# Notebook: a nanobody on a DUF3781 domain

The surface covered by the binder is a patch of helices joined by a short loop. It is mixed in character: small alanines and greasy side chains sit beside acidic, basic and polar ones. It belongs to a DUF3781 domain-containing protein from a Hyphomicrobiales bacterium. The binder is a nanobody that reaches this patch with its three variable loops, CDR1, CDR2 and CDR3.

Structures and binding effects alike were computed, and no experiment stands behind any of them.

Target sequence: MDKQYLVIEDTKKLIAANFTNTEMGLVRIAKNLNLQEMDESEIVRHCHKIILSTPISKIKVRGKNYYLYSHEYLAVLTINRSSLGIITAKPYL

Starting binder sequence: EVQLLESGGGLVQPGGSLRLSCAASGRLSSNEKMAWFRQAPGKERELVSEINPFGYTDYADSVKGRFTISRDNSKNTLYLQMNSLKPEDTAVYYCNARSMLIDRGTDYWGQGTLVTVSS

The two are predicted to dock like this:
Amino acid sequence: MDKQYLVIEDTKKLIAANFTNTEMGLVRIAKNLNLQEMDESEIVRHCHKIILSTPISKIKVRGKNYYLYSHEYLAVLTINRSSLGIITAKPYL
Amino acid sequence: EVQLLESGGGLVQPGGSLRLSCAASGRLSSNEKMAWFRQAPGKERELVSEINPFGYTDYADSVKGRFTISRDNSKNTLYLQMNSLKPEDTAVYYCNARSMLIDRGTDYWGQGTLVTVSS
Repeated sequence: MDKQYLVIEDTKKLIAANFTNTEMGLVRIAKNLNLQEMDESEIVRHCHKIILSTPISKIKVRGKNYYLYSHEYLAVLTINRSSLGIITAKPYL
Repeated sequence: EVQLLESGGGLVQPGGSLRLSCAASGRLSSNEKMAWFRQAPGKERELVSEINPFGYTDYADSVKGRFTISRDNSKNTLYLQMNSLKPEDTAVYYCNARSMLIDRGTDYWGQGTLVTVSS
């Protein structure tokens, strides 16, 4: 395992432990992923599962954001790199 | 609408142990990060330990290895096991719950429980 892999693994651990949401962001995520029956805590837990299940090779850095492409959950999370706020989630095939 | 009530403080000799509890009354969502803070006389309130909804913990360097934070999900109760207590641990200990939804802006604090470590 090379040095870059260890840095990325630590970053994913930090995201999983410290990501944040907004109420409006959760409404948007629920609409985009068809999760409207879930309450706020269930949607946050869903985001956590997406983060943990996304392999580092599917985490892309572009500009201010991480993009986590989850095949398992058919979603891409957009996360601000500096604040670790989840901006949105969209369907992904 | 959420009230946090600490208990378990008291007087203990150096090297002793105490277990603090924080019971939440009212509706506390499962999205809160919970924490213990402490404040000694004349000092600023400082973070002792925190635990997020997913079980990730963090500790101040001064208590690492001696204190253990935990949460009972079924009772909505936060604990702090304090071992190897030192006089410098003397403080009022506060329970805190903070929403992880940053636009909600709510922050709940308990009244505090006094821990005195003295021979």

Residues are numbered sequentially along each chain, not by an antibody scheme.

In the starting model, CDR1 met the target's S41 and V44 through the binder's S30 and N31. In CDR2, N52 hydrogen-bonded to the backbone of the target's A17, F54 packed against F19, V44, R45 and H48, and Y56 covered A16, A17 and H48. In CDR3, L101 and I102 lay along the target's N21, L26, T20 and T22, while D103 and R104 met the acidic E23. R104 also formed a salt bridge with the target's E40.

## Round 1: F54Y, D103Y, R104K

With F54Y, D103Y and R104K introduced, the predicted affinity of the binder for the target fell sharply, so the starting design remained the best design so far. F54 had filled a pocket edge of F19, V44, R45 and H48. D103 had bonded to the backbone of the target's E23 despite carrying the same charge, and R104 had paired with E23 and E40. The new model gave no reliable placement for any of the three replacements, so the loss could not be traced to one of them.

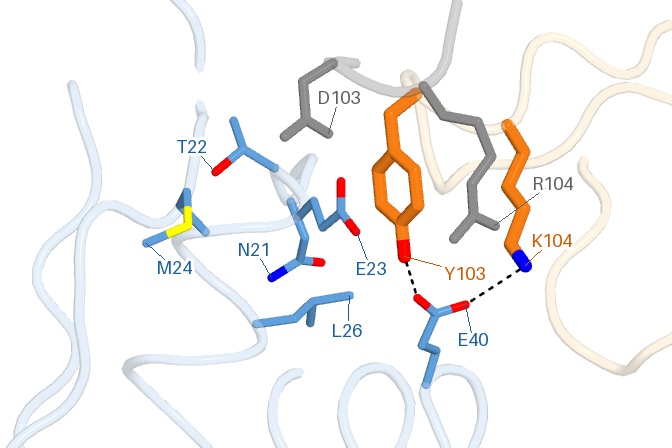
Close-up of D103Y and R104K with the target's N21, T22, E23, M24, L26 and E40; the old side chains are gray, the new ones orange and the target's residues blue. In every panel, a dashed line is a polar contact in that particular model; the text counts only contacts that most of the models share.

## Round 2: N31H, Y56V

The comment attached to N31H with Y56V: the pair seems to hurt binding, by prediction, and it was not carried forward. H31 gained a hydrogen bond to the target's S41 but gave up packing on S41 and V44. Y56 had covered A16, A17 and H48 and hydrogen-bonded to H48; V56 touched only A17. The smaller side chain, with no polar group to offer H48, probably accounted for some of the loss, even though K33 and M100 of the binder picked up contacts with N18 and F19.

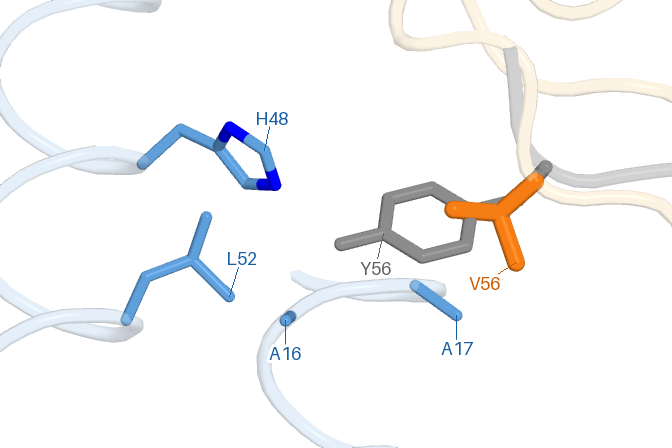
Close-up of Y56V with the target's A16, A17, H48 and L52.

## Round 3: L101I

Binding verdict for L101I in the binder: improved, by prediction. It became the best design so far. L101 had packed on the target's N21 and L26. I101 kept L26, let go of N21, and reached T22, E23 and E40. Leucine and isoleucine are equally greasy and equal in size, so the likely difference was shape. Nearby, the binder's N31 gained a hydrogen bond to S41, K33 one to N18, and N52 one to the backbone of A16.

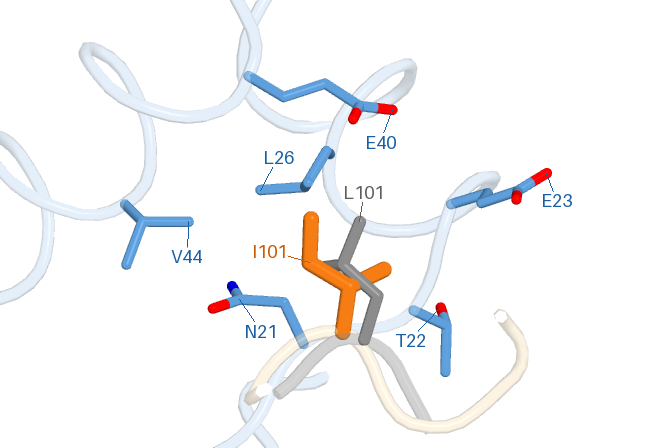
Close-up of L101I with the target's N21, T22, E23, L26, E40 and V44.

## Round 4: N31H, Y56R

N31H with Y56R weakens binding to the target, and by a large margin, in the model's estimate. The L101I design stayed in place. H31 kept the hydrogen bond to S41 but lost the packing on S41 and V44. R56 made only slight contact with K13 and A17, where Y56 had packed on A16, A17 and H48 and bonded to H48. A positive charge near the target's own K13 was probably unwelcome. The binder also lost N52's bond to the backbone of A16 and M100's packing on F19.

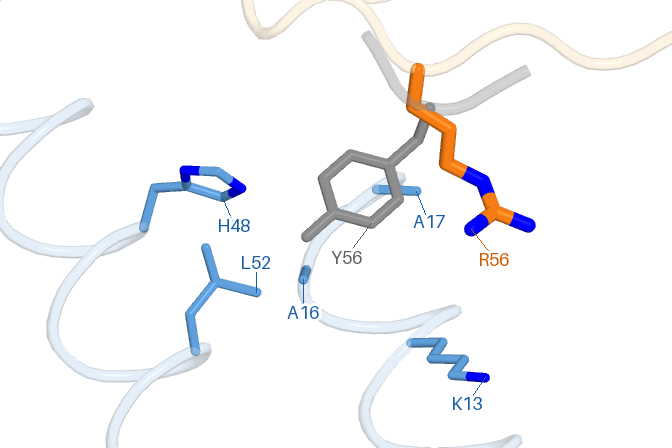
Close-up of Y56R with the target's K13, A16, A17, H48 and L52.

## Round 5: F54I, I101V

What happens to binding with F54I and I101V together is that it goes down, far down, by prediction; neither was kept. F54 had spanned F19, V44, R45 and H48, whereas I54 held only H48. V101 kept T22, E23 and L26 but lost E40. Both new side chains are smaller, which probably left the surface less well covered. The hydrogen bonds from N31 to S41 and from Y56 to H48 disappeared too. The two replacements were not separated, so their shares are unknown.

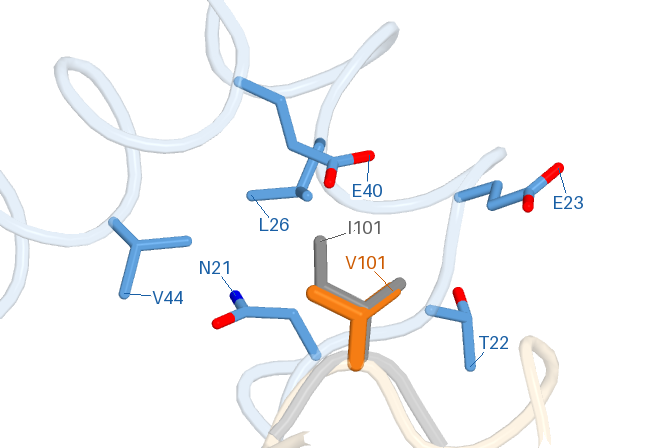
Close-up of I101V with the target's N21, T22, E23, L26, E40 and V44.

## Round 6: N31Y, N52V

With N31Y and N52V introduced, the computed affinity of the binder for the target fell heavily, and the best design so far was unchanged. N31 had bonded to S41 and packed on S41 and V44; Y31 only packed on S41. N52 had hydrogen-bonded to the backbone of A16 and A17. V52 still packed on A17, but a valine side chain cannot hydrogen-bond, a likely part of the cost. S30's bond to S41, F54's packing on F19 and Y56's bond to H48 were lost as well.

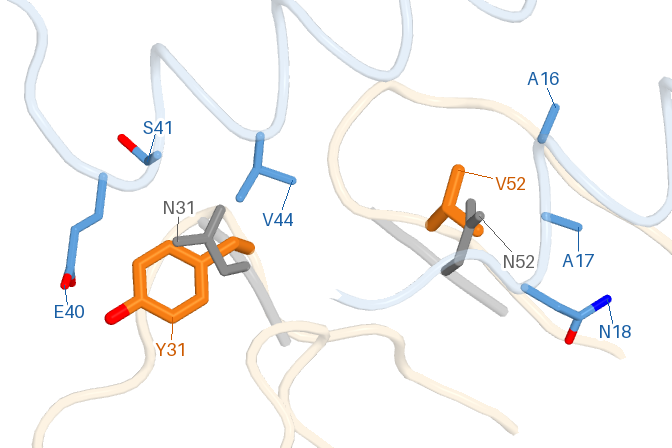
Close-up of N31Y and N52V with the target's A16, A17, N18, E40, S41 and V44.

## Round 7: Y56F

The comment attached to Y56F: on its own it seems to hurt binding, by prediction, and Y56 was retained. This was a clean comparison. F56 still packed on A16, A17 and H48 and even added L52, but the hydrogen bond to the target's H48 was gone. Phenylalanine is tyrosine without the hydroxyl, so the missing polar group is the likely reason.

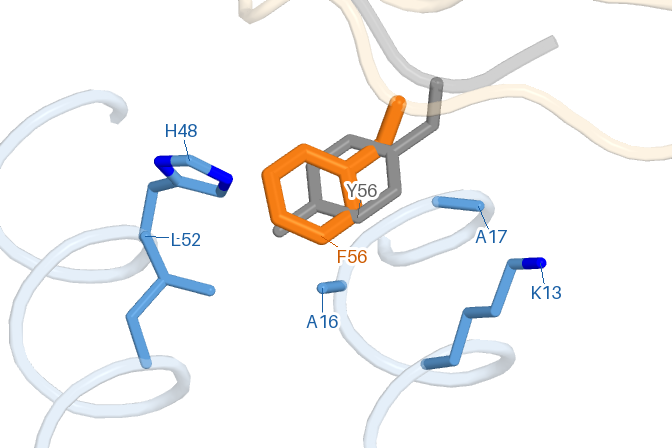
Close-up of Y56F with the target's K13, A16, A17, H48 and L52.

## Round 8: E50F, D103T, R104K

Binding verdict for E50F, D103T and R104K in the binder: improved, by prediction. All three were carried forward. E50 had only brushed N18, while F50 packed on A17. T103 kept D103's packing on T22 and E23 and its bond to the backbone of E23, and added a hydrogen bond to the E23 side chain. K104 preserved R104's packing on E23 and its salt bridge with E23 and E40. Removing a negative charge beside the acidic E23 may have helped, though Y103 had also removed it in Round 1, in other company, without success. The gain belongs to the trio.

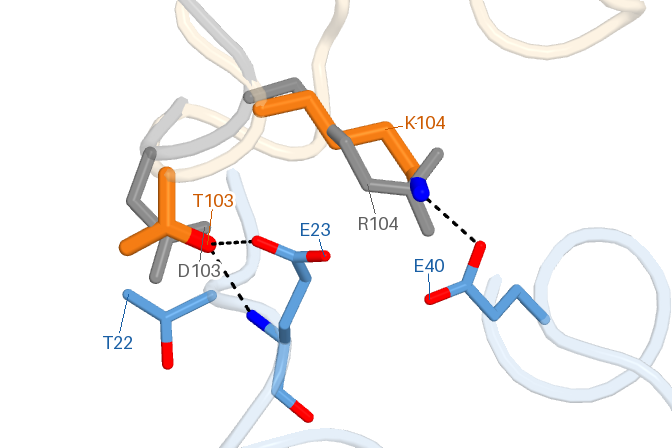
Close-up of D103T and R104K with the target's T22, E23 and E40.

## Round 9: N31F

N31F weakens binding to the target, by prediction, and N31 stayed. F31 packed on more of the surface, touching S41, V44 and R45, where N31 had packed on S41 alone. But N31's hydrogen bond to S41 was gone, and so was the one from the neighboring S30. Phenylalanine's side chain is nonpolar, so the extra packing probably did not repay the lost polar contacts.

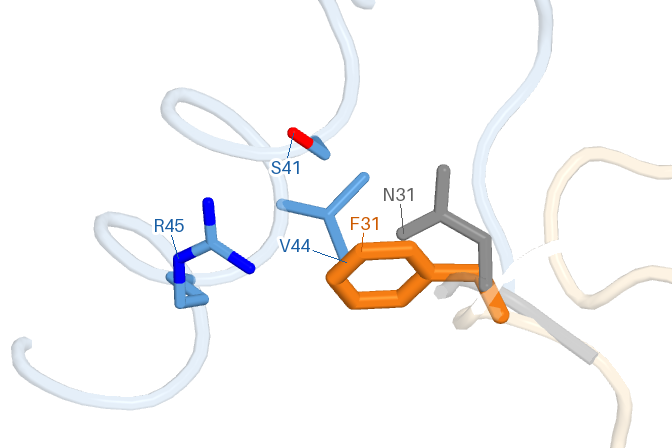
Close-up of N31F with the target's S41, V44 and R45.

## Round 10: Y56W, M100I

What happens to binding with Y56W and M100I is that it goes up, by prediction, and the pair joined the best design so far. W56 kept the hydrogen bond to H48 and the packing on A16 and A17, and added K13 and L52, although it no longer packed on H48. I100 kept M100's packing on F19 and its backbone-to-backbone bond with N21, and added V44. Tryptophan is larger than tyrosine and can still hydrogen-bond, which may explain part of the gain; the share due to I100 was not isolated.

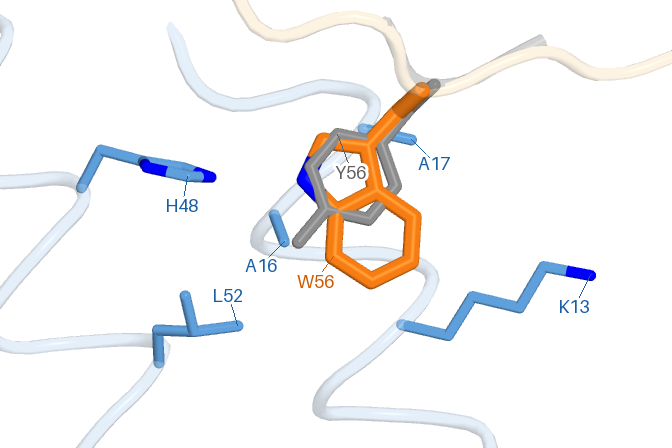
Close-up of Y56W with the target's K13, A16, A17, H48 and L52.

## Round 11: F54V, I100L

With F54V and I100L introduced, the predicted affinity of the binder for the target fell by a wide margin, and both were dropped. F54 had packed on F19, V44, R45 and H48, and I100 on F19 and V44. Neither replacement could be placed with confidence, so the contacts do not explain the result. V54 is much smaller than phenylalanine, but blame could not be assigned.

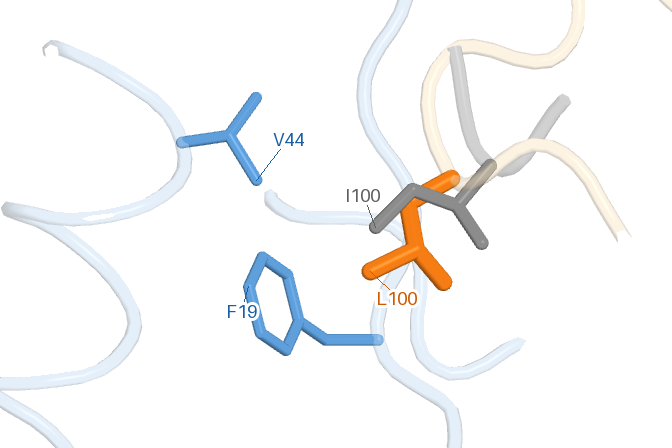
Close-up of I100L with the target's F19 and V44.

## Round 12: I101A, I102F

The comment attached to I101A with I102F: together they seem to hurt binding badly, by prediction, and both isoleucines stayed. I101 had packed across N21, T22, E23, L26, E40 and V44; A101 held only E40. I102 had packed on T20 and T22 and shared a backbone-to-backbone bond with N21; F102 packed on E23 instead. T103 lost its packing on T22 and both hydrogen bonds to E23. Alanine is probably too small to cover this area, though F102 may have done harm as well.

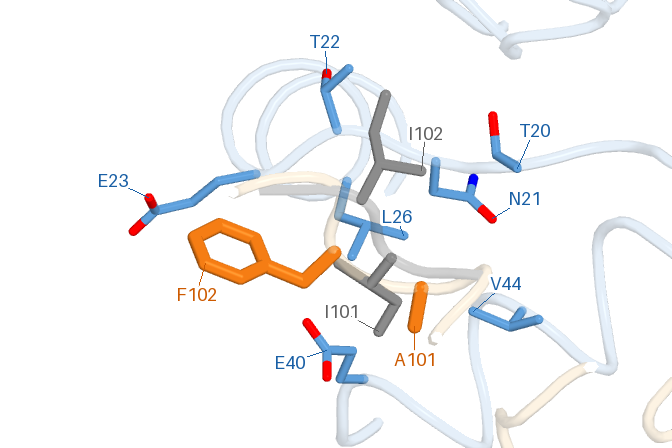
Close-up of I101A and I102F with the target's T20, N21, T22, E23, L26, E40 and V44.

## Round 13: N52W, I101Y

Binding verdict for N52W and I101Y in the binder: much worsened, by prediction. The best design so far was untouched. N52 had bonded to the backbone of A16 and A17, and I101 had its broad greasy contact around L26 and V44. The model gave no dependable position for W52 or Y101. Both are far bulkier than what they replaced, so crowding is possible, but no contact confirms it.

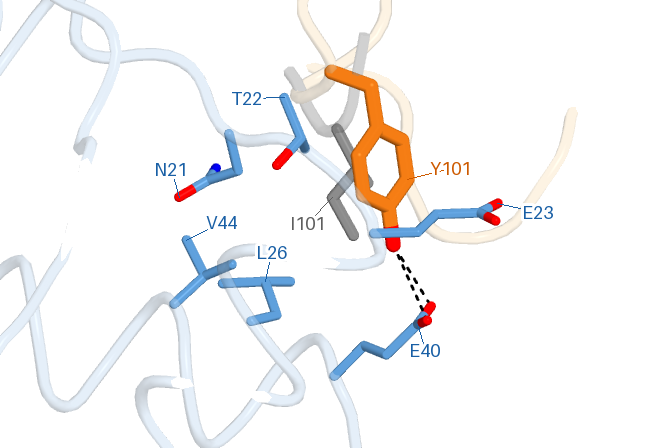
Close-up of I101Y with the target's N21, T22, E23, L26, E40 and V44.

## Round 14: N31F, N52Q, T103Q

N31F, N52Q and T103Q together weaken binding to the target strongly, by prediction, and none was kept. F31 packed on E40 and S41 but lost the bond to S41, as did S30. Q52 kept its bonds to the backbone of A16 and A17 but not the packing on A17. Q103 kept the backbone bond to E23 but not the one to its side chain. W56 also lost its bond to H48. F31 had already looked unfavorable alone; the other two remain unseparated.

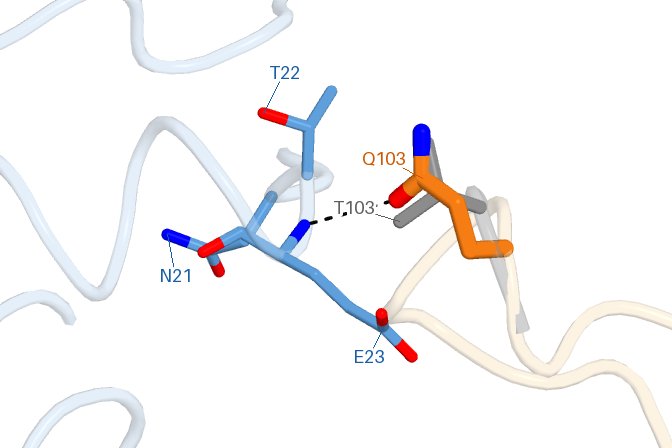
Close-up of T103Q with the target's N21, T22 and E23.

## Round 15: N31G, N52G, F54L

What happens to binding with N31G, N52G and F54L is that it goes down a long way, by prediction, and the originals remained. Glycine has no side chain with which to replace N31's bond to S41 or N52's bonds to the backbone of A16 and A17. That is a probable source of loss. The contribution of L54 is unclear, since no confident placement emerged for any of the three.

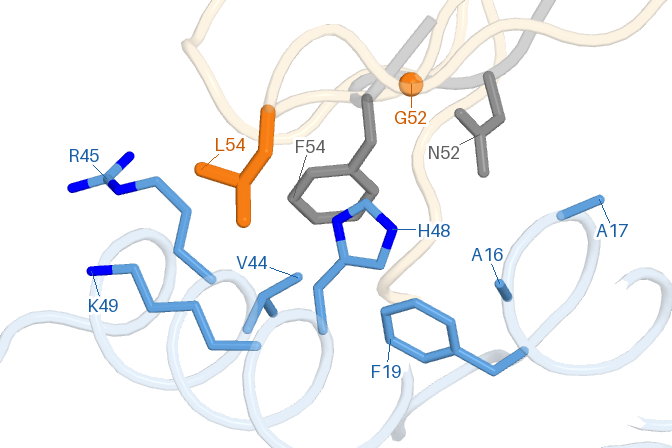
Close-up of F54L and N52G with the target's A16, A17, F19, V44, R45, H48 and K49.

## Round 16: F50I

With F50I introduced alone, the predicted affinity of the binder for the target fell greatly, so F50 stayed. F50 had packed on A17, while I50 packed on N18, a polar and probably less suitable partner for a greasy side chain. D58 gained a bond to N18, but N52 lost its bond to the backbone of A17 and W56 its bond to H48.

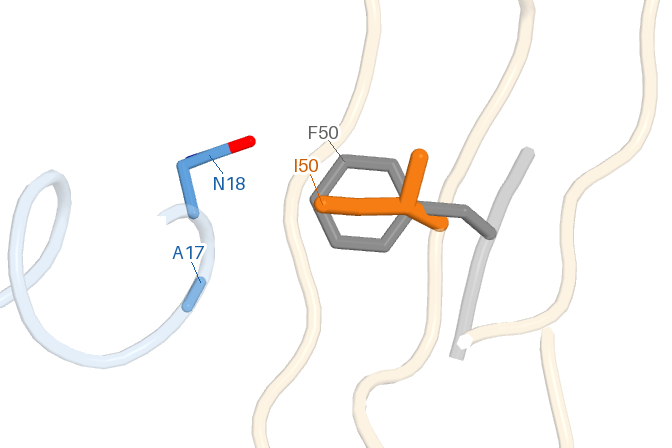
Close-up of F50I with the target's A17 and N18.

## Where the design ended

The best design overall was the one reached in Round 10, carrying E50F, Y56W, M100I, L101I, D103T and R104K. It was predicted to bind far better than the start.

Final binder sequence: EVQLLESGGGLVQPGGSLRLSCAASGRLSSNEKMAWFRQAPGKERELVSFINPFGWTDYADSVKGRFTISRDNSKNTLYLQMNSLKPEDTAVYYCNARSIIITKGTDYWGQGTLVTVSS

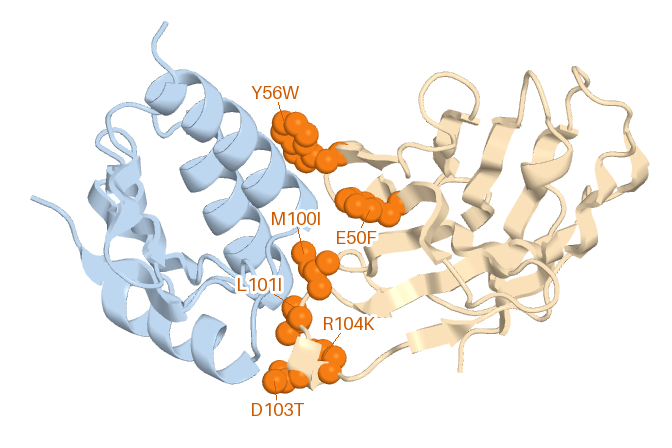
The whole final complex, with the target pale blue, the binder pale orange and the side chains that differ from the start as orange spheres.

## What this target wants from a binder

The predictions favor a broad aromatic at position 56 that covers the target's A16 and A17 and also hydrogen-bonds to H48. Losing that bond was costly even when the packing survived. At position 50 they favor phenylalanine on A17 over isoleucine.

At position 101, isoleucine suits the area around L26 and E40 better than leucine. Valine, alanine and tyrosine appeared only in losing combinations. Isoleucines at 100 and 102 belong to the best design, but neither was tested alone.

Near the acidic E23, the predictions favor a small polar threonine at 103 and a positive charge at 104, where lysine kept the salt bridge. The evidence for both comes from combinations.

N31 is best kept for its polar contact with S41; phenylalanine there lost on its own. N52, which bonds to the backbone of A16 and A17, and F54, which spans F19 to H48, lost in every combination that changed them. Keeping both is the cautious choice, though neither was isolated.

What to avoid, then, is trading these polar contacts for grease alone, shrinking the side chains that cover the helices, or placing a positive charge at 56.